User: What surface does this nanobody cover on its target, a DUF1642 domain-containing protein from Pseudomonadota?

Target: MMDKNKIVDQISFINDKKPTENIIFNFHTWVEIIKAIMVKYANKSEDEAESLMFSSPLVKNALDGYMAIVVRCHELEYHWAMELAYGEQYWQKGISSQEPDDYLMWDEKYRKDHNLAEESFVFSD

Starting nanobody: EVQLVESGGGVVQPGRSLRLSCAASGFAIRYYSMSWVRQAPGKGLEWIGDIAKVGLTLYNPSLKSLVTISRDDSTNTLYLQMNSLRAEDTAIYYCAKVFGRGPDGYDLWGKGTLVTVSS

Folding the sequences together gives this model.
Amino acid sequence: MMDKNKIVDQISFINDKKPTENIIFNFHTWVEIIKAIMVKYANKSEDEAESLMFSSPLVKNALDGYMAIVVRCHELEYHWAMELAYGEQYWQKGISSQEPDDYLMWDEKYRKDHNLAEESFVFSD
Amino acid sequence: EVQLVESGGGVVQPGRSLRLSCAASGFAIRYYSMSWVRQAPGKGLEWIGDIAKVGLTLYNPSLKSLVTISRDDSTNTLYLQMNSLRAEDTAIYYCAKVFGRGPDGYDLWGKGTLVTVSS
Repeated sequence: MMDKNKIVDQISFINDKKPTENIIFNFHTWVEIIKAIMVKYANKSEDEAESLMFSSPLVKNALDGYMAIVVRCHELEYHWAMELAYGEQYWQKGISSQEPDDYLMWDEKYRKDHNLAEESFVFSD
Repeated sequence: EVQLVESGGGVVQPGRSLRLSCAASGFAIRYYSMSWVRQAPGKGLEWIGDIAKVGLTLYNPSLKSLVTISRDDSTNTLYLQMNSLRAEDTAIYYCAKVFGRGPDGYDLWGKGTLVTVSS
């Protein structure tokens, strides 16, 4: 079971092999956005979305190290939400791989309305 | 129209450097991870590297000392810097918009630009 006390924003990861590189992971924000996408775009209840999130290695292993962050920041939260909701390669099951036209605008507004971080990941080098 | 257009290819001598550009239109690259991929004559696709939305780069380990990927979100352009070019770097170079993992990991491709490394 994932320790929910670790689901917070502003978690810093430094690349040991290039120590000038670091990334801030807003883990709470990232989890909340993915849940909200499943509710809005994938026909999940809040309870279903929460269950899918916290039973998944995607969330359980999110803090494993710098490479875990690298993997997660390379996709939109929309992709992770669809993968959780419909499974791997969901686009082969008739679920569009393209995010909805309103997604980026909705995502920005949802973050503001719910006092979430503007970005799930902040990288500096 | 949504498209990616690569440029900067051509014939170069071994040992030289070359910078490729990828101009995006119809969408803003700042929201997406972007990738460079190449295909040598008669070979399959070879992943070069990705640059995440946030600027973090990940490279093919066999190429990481020879290439640098960067992005300029204000000009909507992706770059590939290649150094110490060798004959085996002869290929068509594509930029792509990252989506998912595996063989369908890109949902938009450029037309490619040919780089020929010839002594």

Reply: It covers helices and adjoining loops bearing aromatic and acidic side chains, plus a hydrophobic patch extending onto strands. Every verdict on binding comes from a predicted interface, so structures and outcomes alike are computed, not measured. Numbering runs sequentially along each chain, without an antibody scheme.

User: What does Ser33Lys/Leu58Tyr do to the nanobody?

Reply: Ser33 in CDR1 touches target His74 and hydrogen-bonds to its backbone, while Leu58 in CDR2 meets target Val70 and His74. The modelled interaction gets weaker than in the parent, the best design so far. No reliable pose emerges, but larger side chains may crowd this spot.

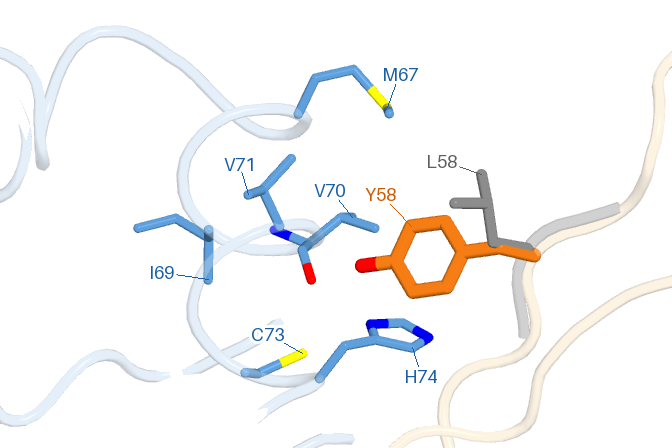
Leu58Tyr overlaid on the parent's pose near Val70 and His74, with the old side chain gray, the new orange and target residues blue. The close-ups each come from a single predicted structure, whose polar contacts are dashed; the description keeps to bonds found in a majority of the models.

User: And Leu56Met/Arg101Asp?

Reply: Leu56 in CDR2 rests on the target's hydrophobic Ile23, Tyr66, Val70 and Phe123; Arg101 in CDR3 grazes target Val71 and Glu75. This mutant is predicted to impair binding. Its placement is uncertain, though aspartate might repel Glu75.

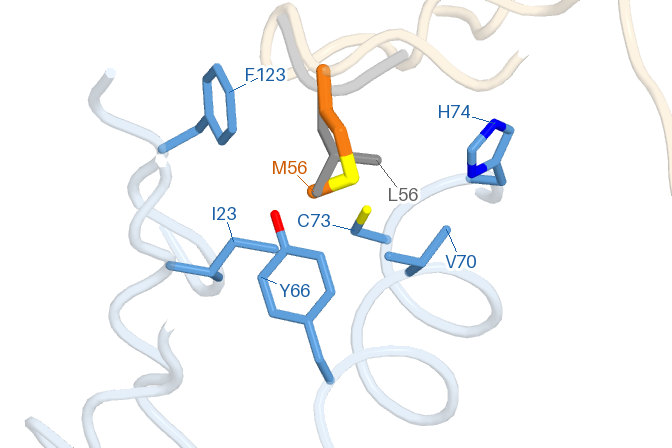
Leu56Met near target Ile23, Tyr66, Val70 and Phe123.

User: What about Lys53Thr/Asp104Thr?

Reply: Lys53 in CDR2 forms a salt bridge with target Glu119, and Asp104 in CDR3 hydrogen-bonds to target Trp91 and Gln92. The modelled interaction weakens. Losing those polar contacts could be responsible, but there is no dependable pose to check.

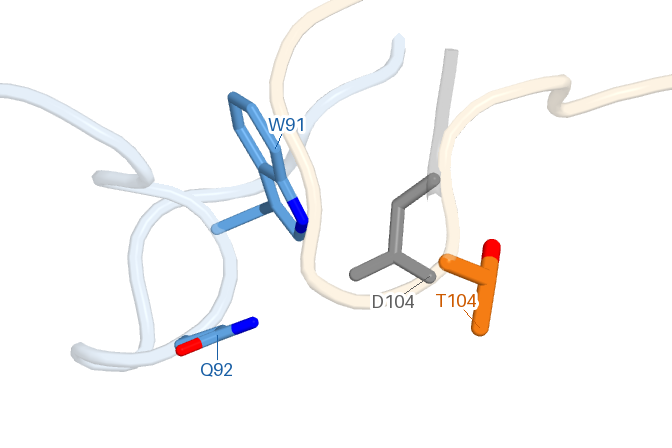
Asp104Thr overlaid on the parent's pose beside target Trp91 and Gln92.

User: How does Phe99Met/Gly100Lys fare?

Reply: In CDR3, Phe99 lies against target Tyr90, Trp91 and Ser97, and the Gly100 backbone hydrogen-bonds to target Glu75. The pair is predicted to impair binding. The geometry is unresolved, so lost aromatic packing is only a possible cause.

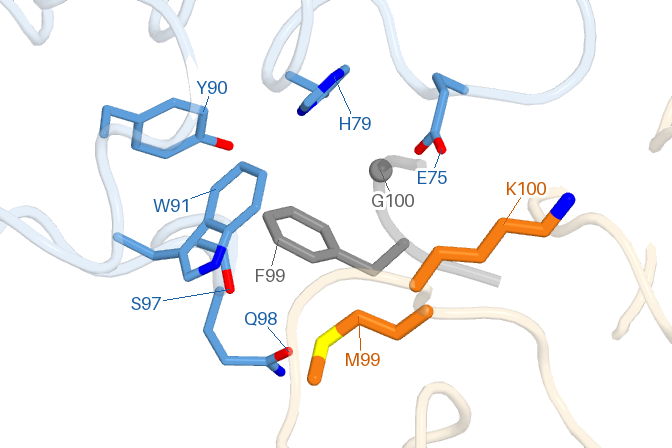
Phe99Met/Gly100Lys near target Glu75, Tyr90 and Trp91.

User: And Gly100Gln/Arg101Leu?

Reply: Gly100 offers only its backbone bond, and Arg101 just brushes the target. The modelled interaction gets much stronger, making this mutant the parent. Gln100 hydrogen-bonds to target Glu75 and Glu83 and leans on Trp91. Leu101 covers target Val71 and His74, its backbone bonding to Glu75. Together these gains probably outweigh lost contacts with target Tyr90 and Gln92.

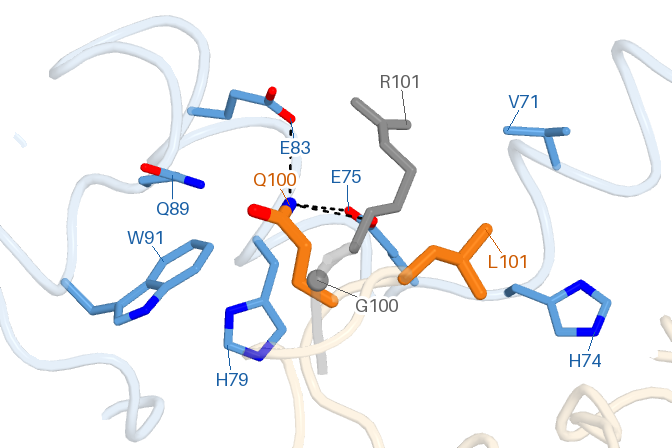
Gly100Gln/Arg101Leu among target Val71, His74, Glu75, Glu83 and Trp91.

User: What happens with Val54Tyr/Leu101Gly?

Reply: Val54 in CDR2 touches target Cys73, Phe121 and Phe123; Leu101 covers target Val71 and His74. The modelled interaction becomes far weaker, with no trustworthy pose. Glycine removes leucine's packing surface and tyrosine may be too bulky, so either could be responsible.

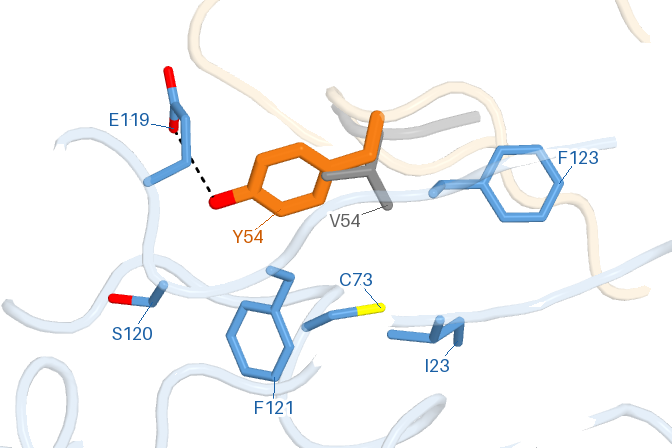
Val54Tyr near target Cys73, Phe121 and Phe123.

User: And Val54Ile/Asp107Asn?

Reply: Val54 sits on that same patch, while Asp107 in CDR3 scarcely reaches target Ser97. The changes are predicted to improve binding, and both are kept. Ile54 retains valine's partners, Asn107 hydrogen-bonds to the Ser97 backbone, and binder Lys97 gains a hydrogen bond to target Gln98. Fuller packing, the new bonds or both may help.

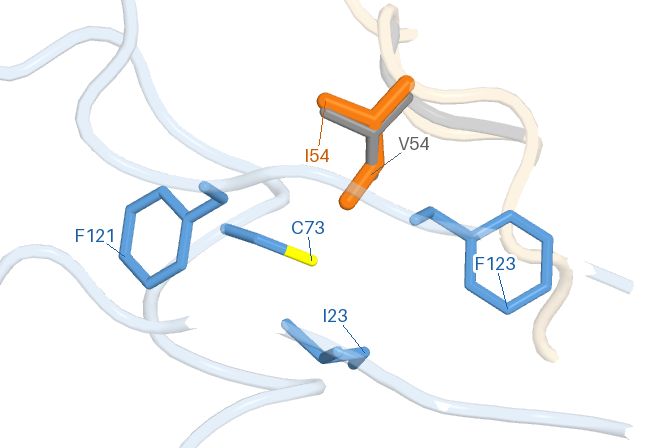
Val54Ile near target Ile23, Cys73, Phe121 and Phe123.

User: What about Ile29Leu/Gln100Lys?

Reply: Ile29 in CDR1 has no lasting target contact; Gln100 touches target Glu75 and Trp91 and hydrogen-bonds to Glu83. The modelled interaction strengthens, and this becomes the parent. Leu29 also lacks steady contact, whereas Lys100 keeps the packing and forms salt bridges with both glutamates. Charge pairing is a plausible reason, though neither change is tested alone.

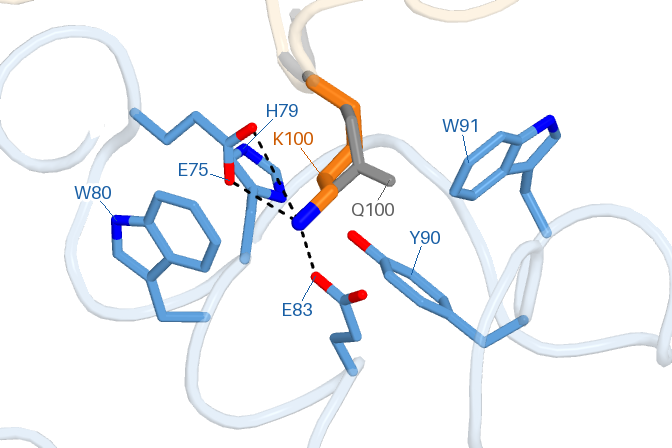
Gln100Lys beside target Glu75, Glu83 and Trp91.

User: How does Lys53Met/Lys100Thr compare?

Reply: In this parent, Lys53 touches target Leu76 and pairs with Glu77, while Lys100 bridges the two glutamates. Predicted binding is about the same, so the parent stays. Met53 lies against target Glu75 and Leu76; Thr100 hydrogen-bonds to target Glu75 and touches Trp91. These contacts may compensate for the salt bridges.

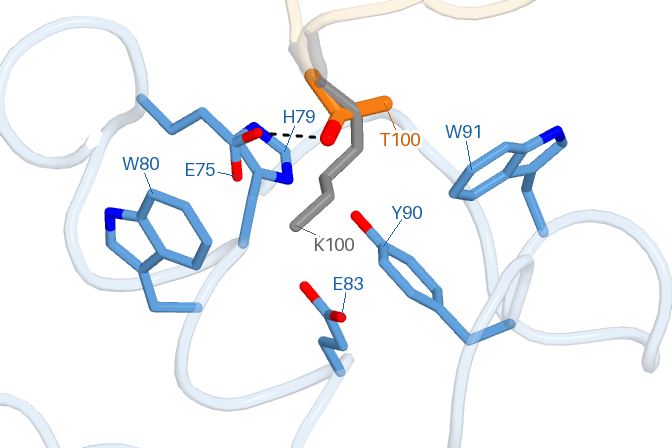
Lys100Thr beside target Glu75, Glu83 and Trp91.

User: And Tyr32Asn/Leu56Ser?

Reply: Tyr32 in CDR1 rests on target Leu76 and hydrogen-bonds to Glu99; Leu56 covers the hydrophobic patch. This mutant is predicted to impair binding severely. Asn32 hardly reaches Glu99, and Ser56 keeps only Phe123 from the patch while its backbone bonds to target His74. Both smaller side chains probably surrender too much packing, despite gains elsewhere.

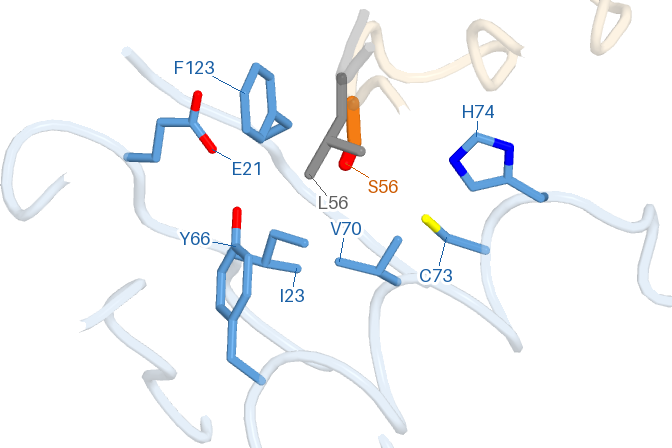
Leu56Ser near target Ile23, Tyr66, His74 and Phe123.

User: What does Ser33Arg/Asp104Thr do?

Reply: Ser33 bonds to the backbone of target His74, while binder Asp104 now only skims target Gln89, Trp91 and Gln92. The modelled interaction gets much weaker, and no pose is convincing. Position 33 may lack room for long cationic side chains, although Asp104Thr also appears in an earlier losing mutant.

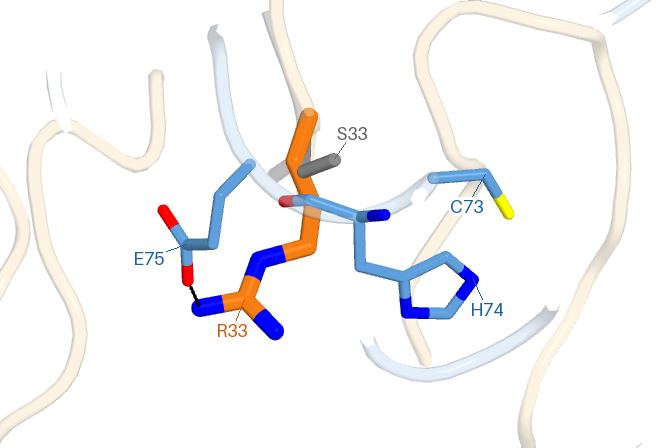
Ser33Arg beside target Cys73, His74 and Glu75.

User: And Leu56His/Asn107Glu?

Reply: Leu56 covers the hydrophobic patch, and Asn107 bonds to the backbone of target Ser97. The modelled interaction is essentially unchanged, and the parent is retained. His56 still touches target Val70 and Phe123 and adds hydrogen bonds to Glu21 and His74, while Glu107 loses the Ser97 bond. With other contacts shifting too, gains and losses seem to cancel.

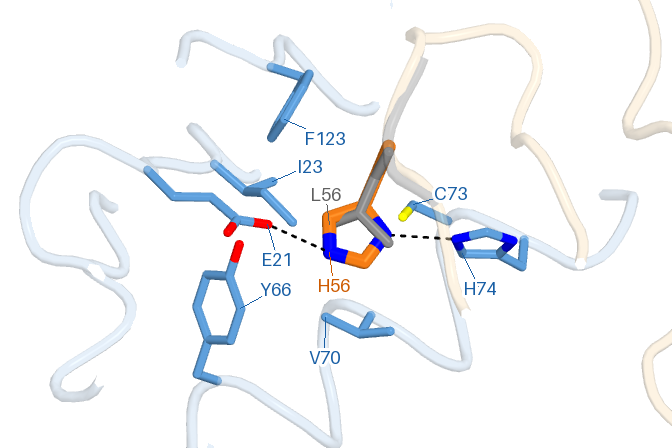
Leu56His near target Glu21, Val70, His74 and Phe123.

User: What about Ile54Met/Phe99Tyr?

Reply: Ile54 contacts target Ile23, Cys73, Phe121 and Phe123; Phe99 now meets target His79, Trp91 and Ser97. The pair is predicted to impair binding greatly. Met54 loses Ile23 and Phe121, and binder Leu56 loses target Tyr66. Tyr99 keeps its partners and adds a hydrogen bond to Trp91, so disrupted CDR2 packing looks the likelier cause.

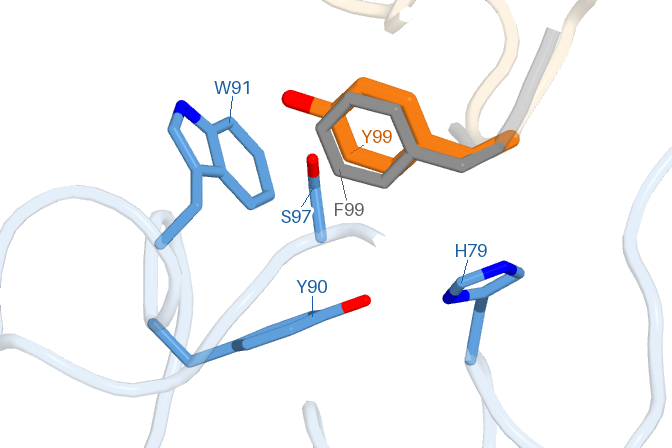
Phe99Tyr beside target His79, Trp91 and Ser97.

User: How does Tyr31Asn/Phe99Leu fare?

Reply: Tyr31 in CDR1 touches target Leu104, and Phe99 has the same three partners. The modelled interaction gets weaker. Both replacements keep those neighbours, while binder Leu101 loses target Val71 and other contacts form. The contacts give no clear explanation.

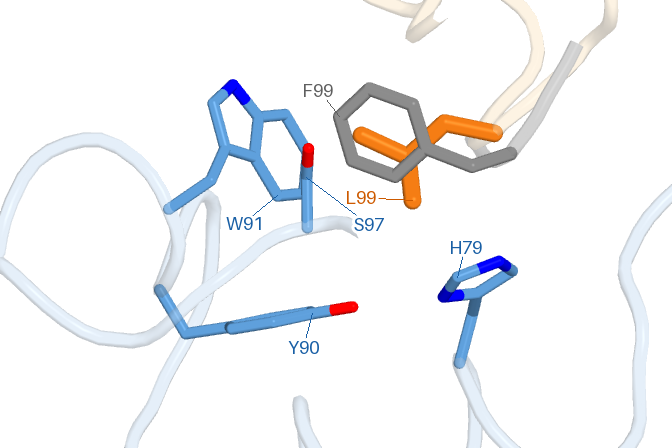
Phe99Leu beside target His79, Trp91 and Ser97.

User: And Gly55Pro/Leu56Asp?

Reply: Gly55 in CDR2 brushes target Phe123, next to Leu56 on the hydrophobic patch. These changes are predicted to impair binding. Pro55 rests on Phe123, and Asp56 hydrogen-bonds to target His74 but keeps only Val70 from the patch. Binder Lys100 loses both salt bridges. A charge probably suits this greasy surface poorly, and proline may distort the loop.

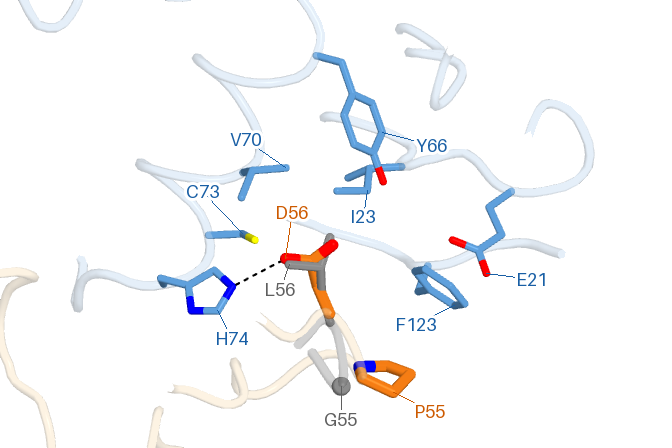
Gly55Pro/Leu56Asp near target Val70, His74 and Phe123.

User: Which design comes out best overall?

Reply: The one carrying Ile29Leu/Val54Ile/Gly100Lys/Arg101Leu/Asp107Asn. Its modelled interaction is far stronger than the starting nanobody's, and its interface is confidently predicted.

Final nanobody: EVQLVESGGGVVQPGRSLRLSCAASGFALRYYSMSWVRQAPGKGLEWIGDIAKIGLTLYNPSLKSLVTISRDDSTNTLYLQMNSLRAEDTAIYYCAKVFKLGPDGYNLWGKGTLVTVSS

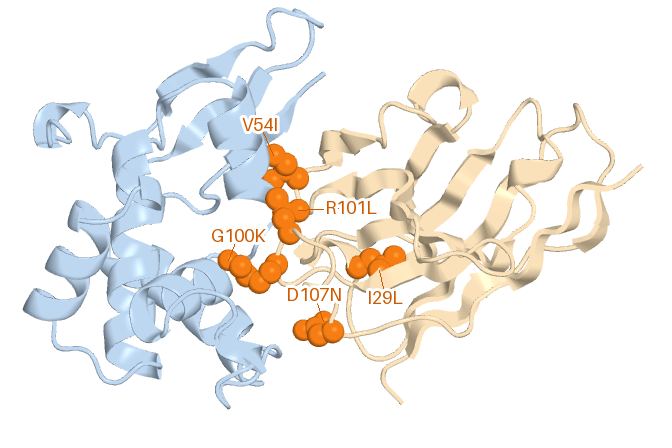
The final complex, with the target pale blue, the binder pale orange and side chains that differ from the start as orange spheres.

User: What does this target want from a binder?

Reply: The predictions favor branched hydrophobic side chains at binder positions 54 and 56, over the patch around target Phe123, although histidine appears tolerable at 56. Around target His74 they favor a small Ser33 with leucines at 58 and 101. Binder position 100 suits a hydrogen-bond donor facing target Glu75 and Glu83, with lysine useful but apparently not essential. The binder's Tyr31, Tyr32 and Phe99 supply aromatic packing, and Asn107 adds a hydrogen bond.

They disfavor long cationic residues at 33, tyrosine or methionine at 54, serine or aspartate at 56, and shrinking the aromatic residues or Leu101. Because every mutant carries two changes, each single-position preference remains an inference.